Interviewer: We start with an antibody Fv against a Halobacterial output domain-containing protein from Halobacteria.

The target is: MERELQPSVAVVEAVARAEGTDPMALDPSLYRAIDPDALDRLVESADEELTVEFTFAGYTVRVDGFGDVTLSPSDRTSGSSNQPKRSCNGVR

The starting design is: VH: EVQLQQSGPELEKPGASVKISCMASGYTFTNHFMNWVKQSNGKSLEWIGNINVKKGLTRYNQKFKDKATLTVDKSSSTAYMQLKSLTSEDSAVYYCARRAGSDGYSNALDYWGQGTSVTVSS VL: DIVMTQSPATLSVTPGDRVSLSCRASQSIFRNVHWYQQKSHESPRLLIKYNSPVGIPSRFSGSGSGSDFTLSINSVEPEDVGVYYCQNGHGGRITFGSGTKLEIK

Predicted starting complex, target first:
Amino acid sequence: MERELQPSVAVVEAVARAEGTDPMALDPSLYRAIDPDALDRLVESADEELTVEFTFAGYTVRVDGFGDVTLSPSDRTSGSSNQPKRSCNGVR
Amino acid sequence: EVQLQQSGPELEKPGASVKISCMASGYTFTNHFMNWVKQSNGKSLEWIGNINVKKGLTRYNQKFKDKATLTVDKSSSTAYMQLKSLTSEDSAVYYCARRAGSDGYSNALDYWGQGTSVTVSS
Amino acid sequence: DIVMTQSPATLSVTPGDRVSLSCRASQSIFRNVHWYQQKSHESPRLLIKYNSPVGIPSRFSGSGSGSDFTLSINSVEPEDVGVYYCQNGHGGRITFGSGTKLEIK
């Protein structure tokens, strides 16, 4: 059965692929960086202008209103910088 | 079982518009983004954009944002691409291509339509 | 946009040869690369997703991470003639390489 795409799953898959590991084996888990259900609800209600940005597993993670994920390496090594960011560019 | 059936070849004059259809079958239409790809000179592949079928949201390659318009009709499981203000540079084969499901990160295109040839007279 | 650079442009081989097709991304795309085969007068076909074959002969394999990727065919067969494209999937904006034409001598 084909499963509906969720942004939180896409984030875990993205990081697992970047790390070369099994998504179920990621440590720390996504919930330590951002509430997965909240992320999914936010993106579900969003238009194409939404951007959410947070740090997870040593990456800067960006999720857009489509639910597509971009990773970049984080230069910071601190695990305490886990605040999600929502970009509002004046278009809704 | 998954099939993407595109509309037939188009021959048009400069300045005209054309609307290409892509009818999907064999899967749940709203569970996959639909992508459109231009193939020029029988080789060069360019991504035009995609549409989130469930939400109707579109994303375009900057190069095509003023050229192409992507829409869907959920009731007929059909995606459309309209090309406006045609020039000879728009002559190409255009494909619809389904985004692979469930892993949202890959953006792999797992099934492709047969292609629609558009020829614009110079 | 992430530029995908493929080489060589054309590769002429003898059946049974082991071949490698190169693809380089202009920035790291981690492992988010996919490969397509397009035979004459056909649509492109997804061959390899994330370096893993998608229901295709085992002689095809993908490798690489970061920005350098390889499609390998460990024993070329005549039906493998066609053009091979790599694709960036990272970040939701799709780009393709220019293709490598594989032909038989």

How does it sit?

Designer: Every structure and binding outcome here is computed, not measured. Numbering runs sequentially along each chain, and binder residues are labelled heavy or light. Heavy F33, N52, L57 and R59 surround target F66, while heavy R59 and R99 form salt bridges with acidic residues. Light F30 and H90 meet around target L71.

Interviewer: Take heavy L57→M, R98→L and R99→I with light F30→L. In order, the originals touch target D47 and F66; E2, faintly; D68; and A18, Y59 and L71. Bad news for binding?

Designer: No, the prediction is neutral, so the start remains the current lead. The methionine adds target E48, the replaced arginines' contacts vanish, and light L30 keeps only target L71. Gains may offset losses.

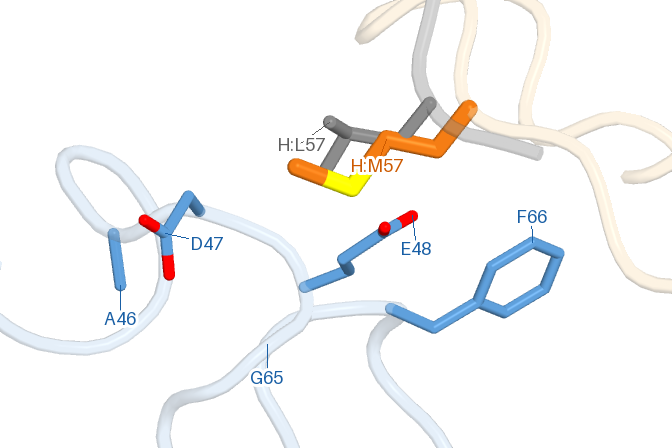
Heavy L57→M near target D47, E48 and F66, with the old side chain gray, the new orange and the target blue. Throughout, dashed lines are the polar contacts of just the one model drawn; the text follows the consensus of the predictions, so the two can differ.

Interviewer: Light H90 rests against target T70 and L71, hydrogen-bonding to the latter's backbone. Which way does H90→N move binding?

Designer: Upward in the prediction, making this the current lead. Asparagine keeps the hydrogen bond without the packing, and heavy G104 gains a backbone bond to target V69. A smaller side chain may let the loops resettle.

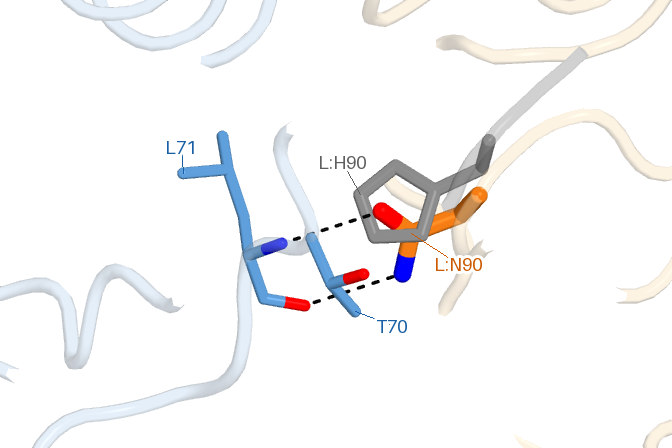
Light H90→N beside target T70 and L71.

Interviewer: Suppose heavy N31→D and S102→D come with light R31→N and N90→H. The heavy pair lies by target R3, and the light pair bonds to the backbones of target A18 and L71. A poorer binder?

Designer: Yes, predicted poorer. Heavy D31 adds a backbone bond to target E4, and light N31 bonds to target R17. Extra negative charge near target E2 and E4 could be costly, but no substitution is isolated.

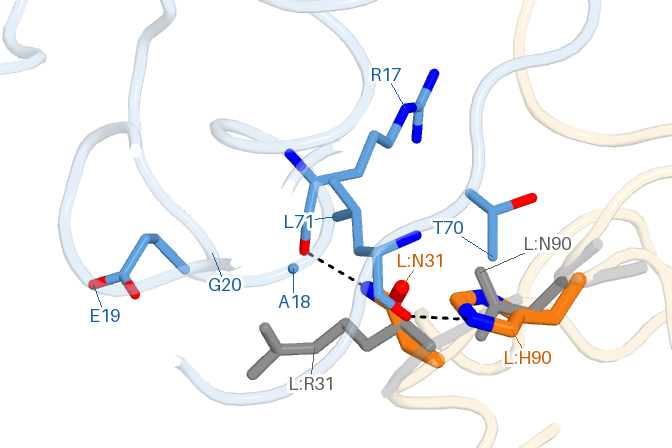
Light R31→N and N90→H with target R17, A18, T70 and L71.

Interviewer: Heavy L57 touches target D47, E48 and F66, and light F30 covers target A18, Y59 and L71 through P73. Are heavy L57→I and light F30→H bad news?

Designer: Yes, predicted binding suffers greatly, with no reliable placement on the target. Histidine may be too polar for that largely hydrophobic patch, though the isoleucine could contribute.

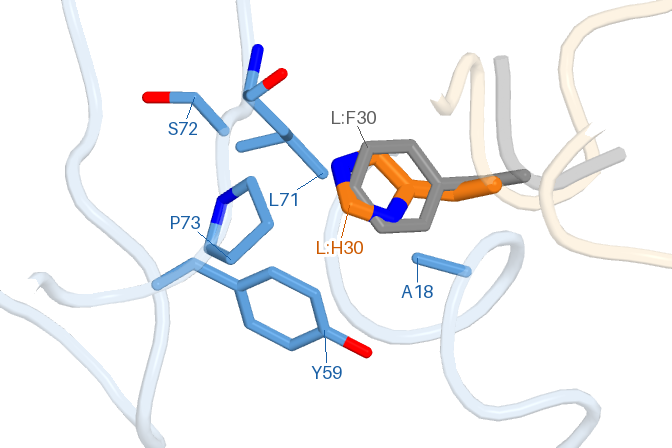
Light F30→H with target A18, Y59 and L71.

Interviewer: Heavy F33 and L57 flank target F66, heavy T58 grazes it, and light G92 skims target D68 and T70. Where does binding go with heavy F33→Y, L57→I and T58→S plus light G92→F?

Designer: It stays about level in the prediction, and the current lead stands. Tyrosine's hydroxyl allows a hydrogen bond to the target F66 backbone, while heavy K55 loses its bonds to target V43 and A46. Isoleucine's acceptability here points to light H30 as the previous design's problem.

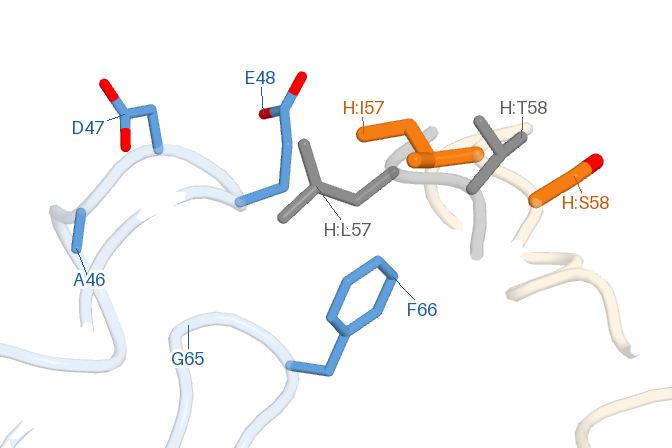
Heavy L57→I and T58→S near target D47, E48 and F66.

Interviewer: Heavy R59 forms salt bridges with target D64 and D68, and heavy R99 with target E4 and D68. Would R59→H and R99→F make a poorer binder?

Designer: Yes, a far poorer one is predicted, without a dependable pose. Removing both positive charges probably leaves that acidic surface short of partners.

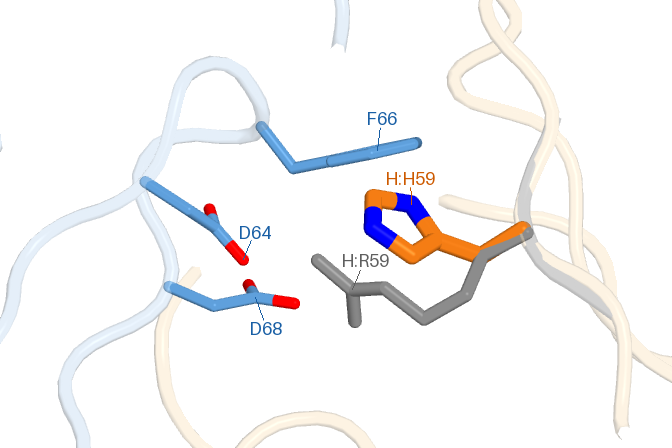
Heavy R59→H, overlaid on the earlier pose, with target D64, F66 and D68.

Interviewer: Heavy R59→I and R99→N replace those same arginines, alongside heavy D103→W and light Y50→Q. The aspartate brushes target L5, and the tyrosine lies against target R17. Frankly, is that trouble?

Designer: Yes, expected binding falls sharply, and no trustworthy interface emerges. Lost charge pairing is again plausible, though the other substitutions cloud the cause.

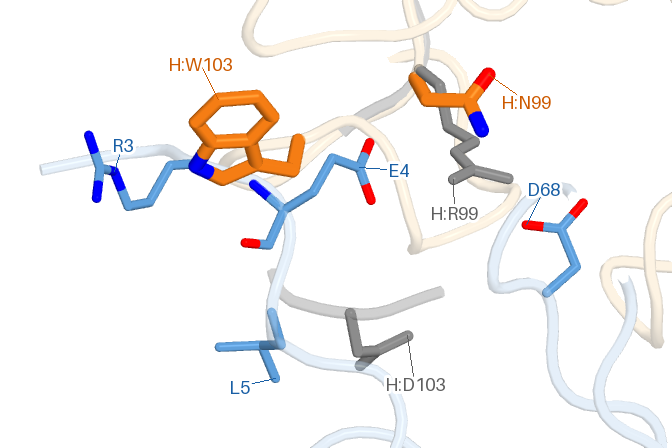
Heavy D103→W and R99→N, overlaid on the earlier pose, with target E4, L5 and D68.

Interviewer: Light F30→G alone removes the ring lying over target A18, Y59 and L71. Which direction does binding take?

Designer: Steeply downward in the prediction, with no settled pose. Glycine has no side chain to cover this patch, suggesting that hydrophobic burial here anchors the light chain.

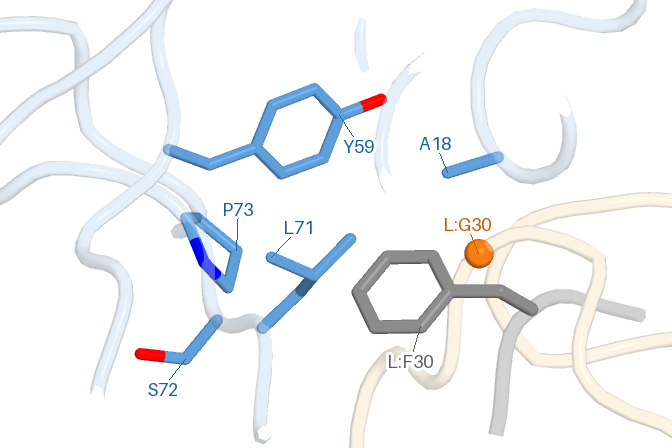
Light F30→G with target A18, Y59 and L71.

Interviewer: Imagine heavy R59→Q with light R31→K, Y50→W and G92→Q. Respectively, the originals bridge target D64 and D68, bond to A18, touch R17, and skim D68 and T70. Would binding weaken?

Designer: Yes, drastically in the model, which cannot place the binder reliably. Glutamine can hydrogen-bond but cannot form salt bridges, so heavy R59 is a recurring suspect.

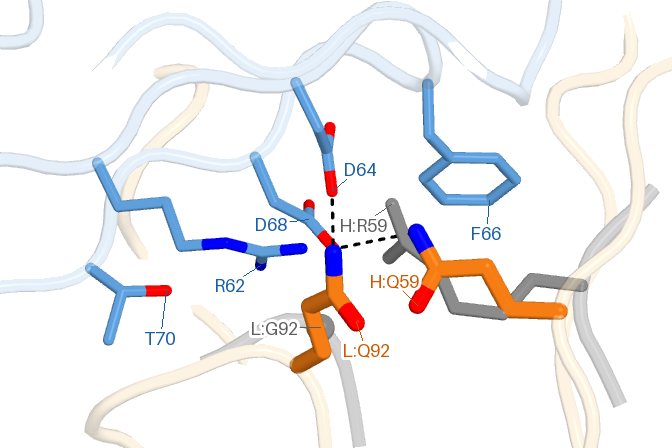
Heavy R59→Q and light G92→Q with target D64, F66, D68 and T70.

Interviewer: Heavy N52 only grazes target F66, and light N90 bonds to the target L71 backbone. Do heavy N52→L and light N90→H hurt?

Designer: No, predicted binding rises, and this becomes the current lead. Histidine again lies against target T70 and L71. The design now differs from the start only by heavy L52, which supports crediting leucine. It may suit the aromatic neighbourhood, but its faint contact with target F66 explains little.

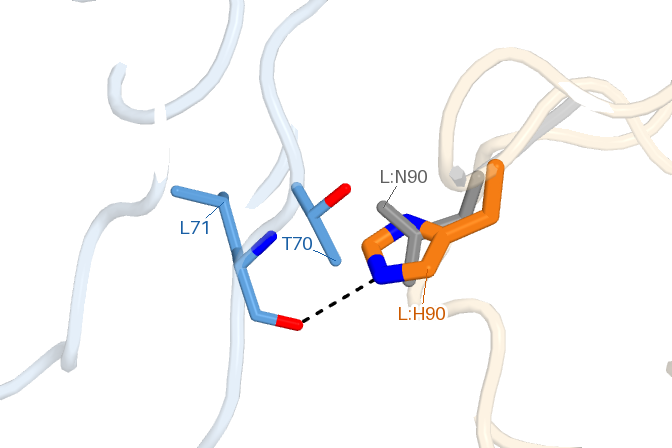
Light N90→H beside target T70 and L71.

Interviewer: Heavy F33 leans on target F66, and heavy G104 sits lightly against target L5, A10, G67 and D68. What is the direction for F33→W with G104→A?

Designer: Far downward, by prediction, and the pose is uncertain. Both substitutions add bulk, so either might crowd the interface. Alanine also restricts the backbone more than glycine does.

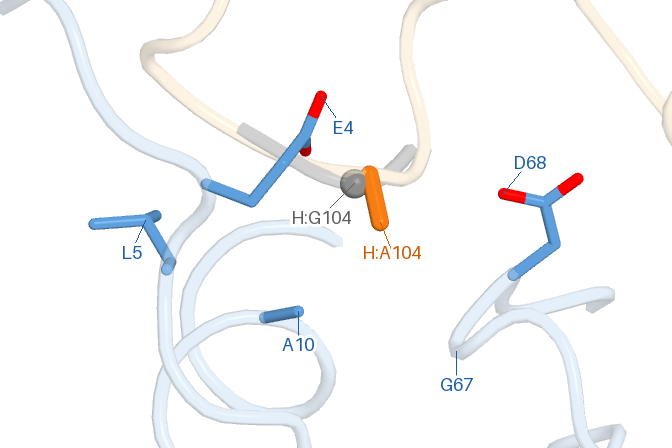
Heavy G104→A with target L5, A10, G67 and D68.

Interviewer: Light F30 covers target A18, Y59, L71 and S72, while light G91 brushes target V69 and T70. With F30→R and G91→F, is the binder poorer?

Designer: Yes, predicted much poorer, with no convincing fit. Charge on the hydrophobic patch or a ring crowding the target strand could explain it.

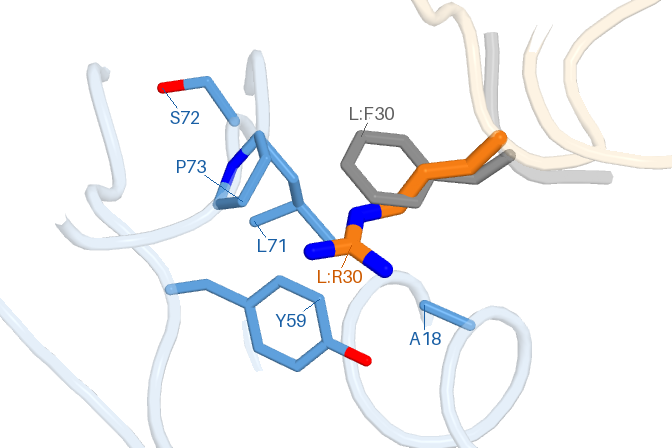
Light F30→R with target A18, Y59, L71 and S72.

Interviewer: Light F30→Y changes the ring on that patch. It comes with heavy V53→I, heavy G101→A and light I94→A, at positions lacking steady target contact. Bad news?

Designer: No, good news: predicted binding rises, and all four enter the current lead. Tyrosine retains target A18, Y59 and L71, and heavy A101 reaches target E2 and R3. Preserved aromatic coverage plus a new methyl contact may help, though the credit is shared.

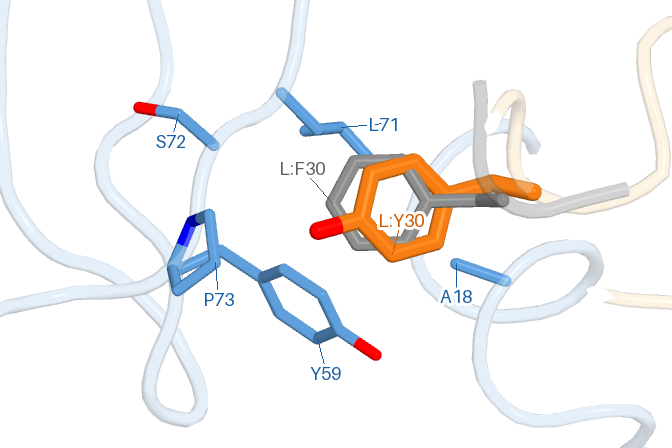
Light F30→Y with target A18, Y59 and L71.

Interviewer: Heavy F33 touches target E4 and F66, heavy L57 touches target D47 and F66, and light G91 and G92 skim target D68. Which way for heavy F33→L and L57→F with light G91→F and G92→L?

Designer: Strongly downward in the model. Heavy F57 reaches more of the target and light L92 meets target D68, but heavy L33 scarcely reaches target F66. Heavy R98 and R99 also lose salt bridges to target E2 and E4. The added packing apparently cannot compensate.

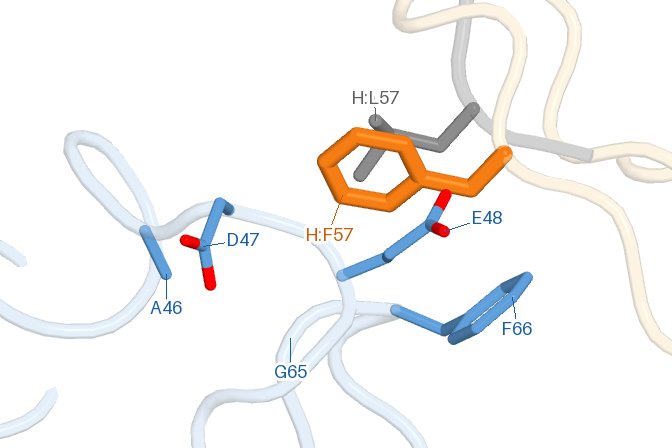
Heavy L57→F near target D47, E48, G65 and F66.

Interviewer: Suppose only heavy R59→V is present, replacing the arginine that bridges target D64 and D68 and lies along F66. A poorer binder?

Designer: Yes, predicted far poorer, with no credible pose. This isolates the position: valine probably lacks both the reach and the charge needed there.

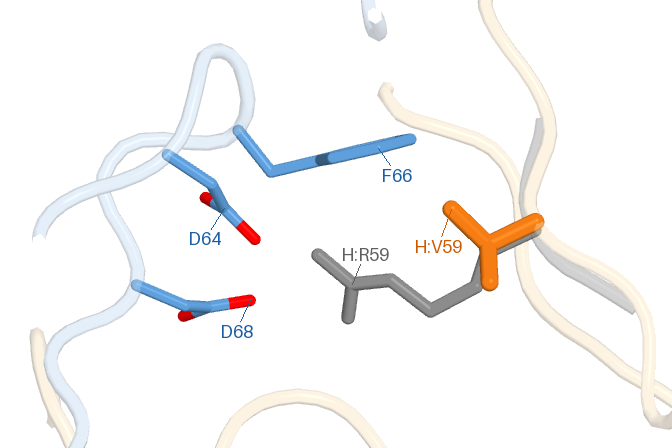
Heavy R59→V, overlaid on the earlier pose, with target D64, F66 and D68.

Interviewer: Heavy A100 just brushes target E4. Is A100→G harmful?

Designer: No, it is predicted neutral, and the current lead stays. Glycine makes no steady contact, so the methyl seems dispensable.

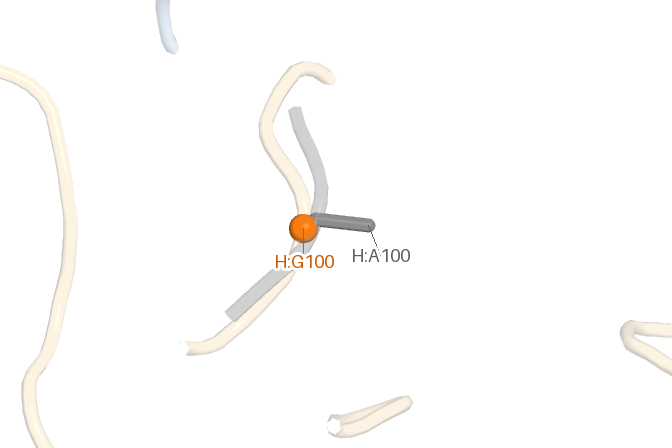
Heavy A100→G, with no target residue close enough to draw.

Interviewer: Heavy R99 pairs with target E4 and D68, heavy D103 and light Y50 engage target R17, and light G91 skims target D68 and T70. Where do heavy R99→G and D103→E with light Y50→N and G91→L send binding?

Designer: Sharply downward in the prediction, leaving the pose unresolved. Lost salt bridges, lost aromatic packing or crowding at light position 91 could each contribute.

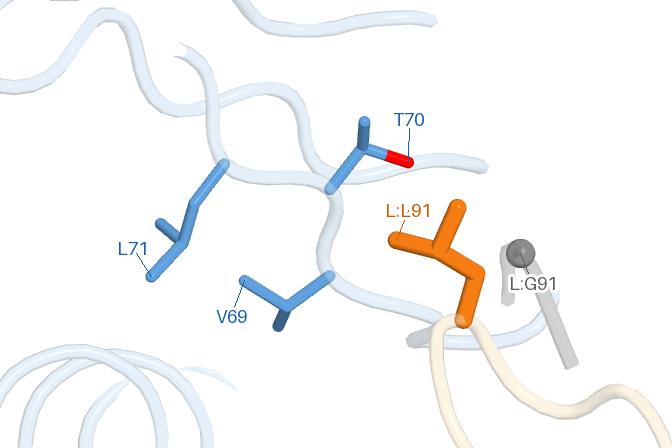
Light G91→L with target V69, T70 and L71.

Interviewer: Suppose heavy D103→E comes with light S52→N. The aspartate forms a salt bridge with target R17, and the serine has no lasting contact. Would the binder be poorer?

Designer: No, predicted better, and it becomes the current lead. Neither new residue steadily touches the target, but heavy H32 and S102 gain contact with target E2. The loop may shift, though the contacts give no direct explanation.

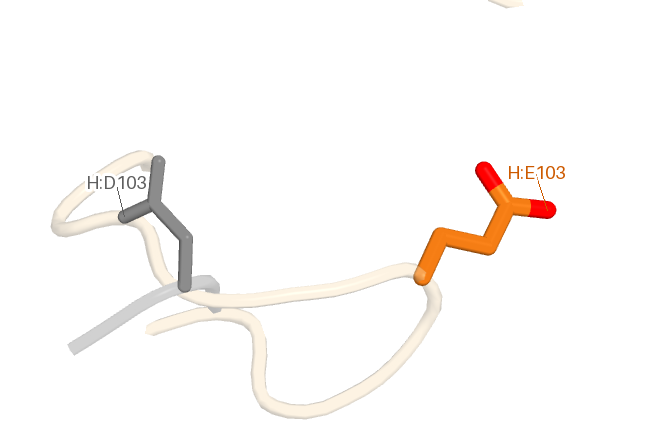
Heavy D103→E, with the old binder overlaid on the new pose and no target residue close enough to draw.

Interviewer: Which design is best overall?

Designer: That last one, predicted to bind far better than the start. It carries heavy N52→L, V53→I, G101→A and D103→E, with light F30→Y, S52→N and I94→A.

Its sequence is: VH: EVQLQQSGPELEKPGASVKISCMASGYTFTNHFMNWVKQSNGKSLEWIGNILIKKGLTRYNQKFKDKATLTVDKSSSTAYMQLKSLTSEDSAVYYCARRAASEGYSNALDYWGQGTSVTVSS VL: DIVMTQSPATLSVTPGDRVSLSCRASQSIYRNVHWYQQKSHESPRLLIKYNNPVGIPSRFSGSGSGSDFTLSINSVEPEDVGVYYCQNGHGGRATFGSGTKLEIK

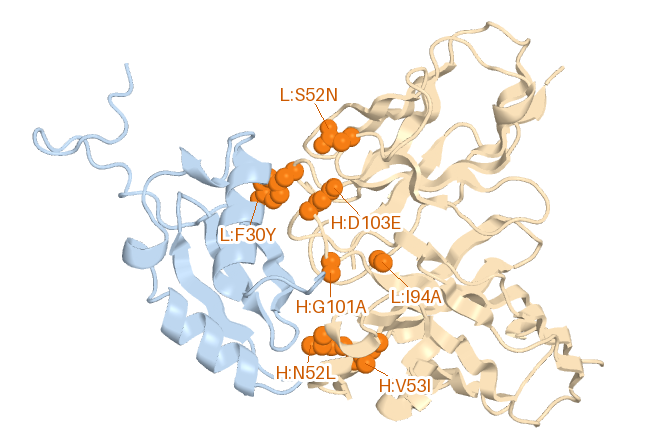
The final complex, with the target pale blue, the binder pale orange and side chains differing from the start as orange spheres.

Interviewer: What does this target want from a binder?

Designer: The predictions most clearly favor arginine at heavy 59, facing target D64 and D68, and a hydrophobic side chain at light 30, over target A18, Y59 and L71. Phenylalanine or tyrosine covers that patch, while leucine is tolerated in one combination.

Around target F66, they favor phenylalanine or tyrosine at heavy 33, leucine at heavy 52 and a leucine-like residue at heavy 57. Heavy K55, heavy Y105 and light H90 hydrogen-bond to the target backbone, and light R31 and Y50 hold target R17. Heavy R98 and R99 meet target E2, E4 and D68, although one design loses both without net cost.

They argue against replacing heavy R59 or putting glycine at light 30. Less certainly, because the substitutions come in groups, they disfavor histidine or arginine at light 30 and added bulk at light G91 or heavy G104.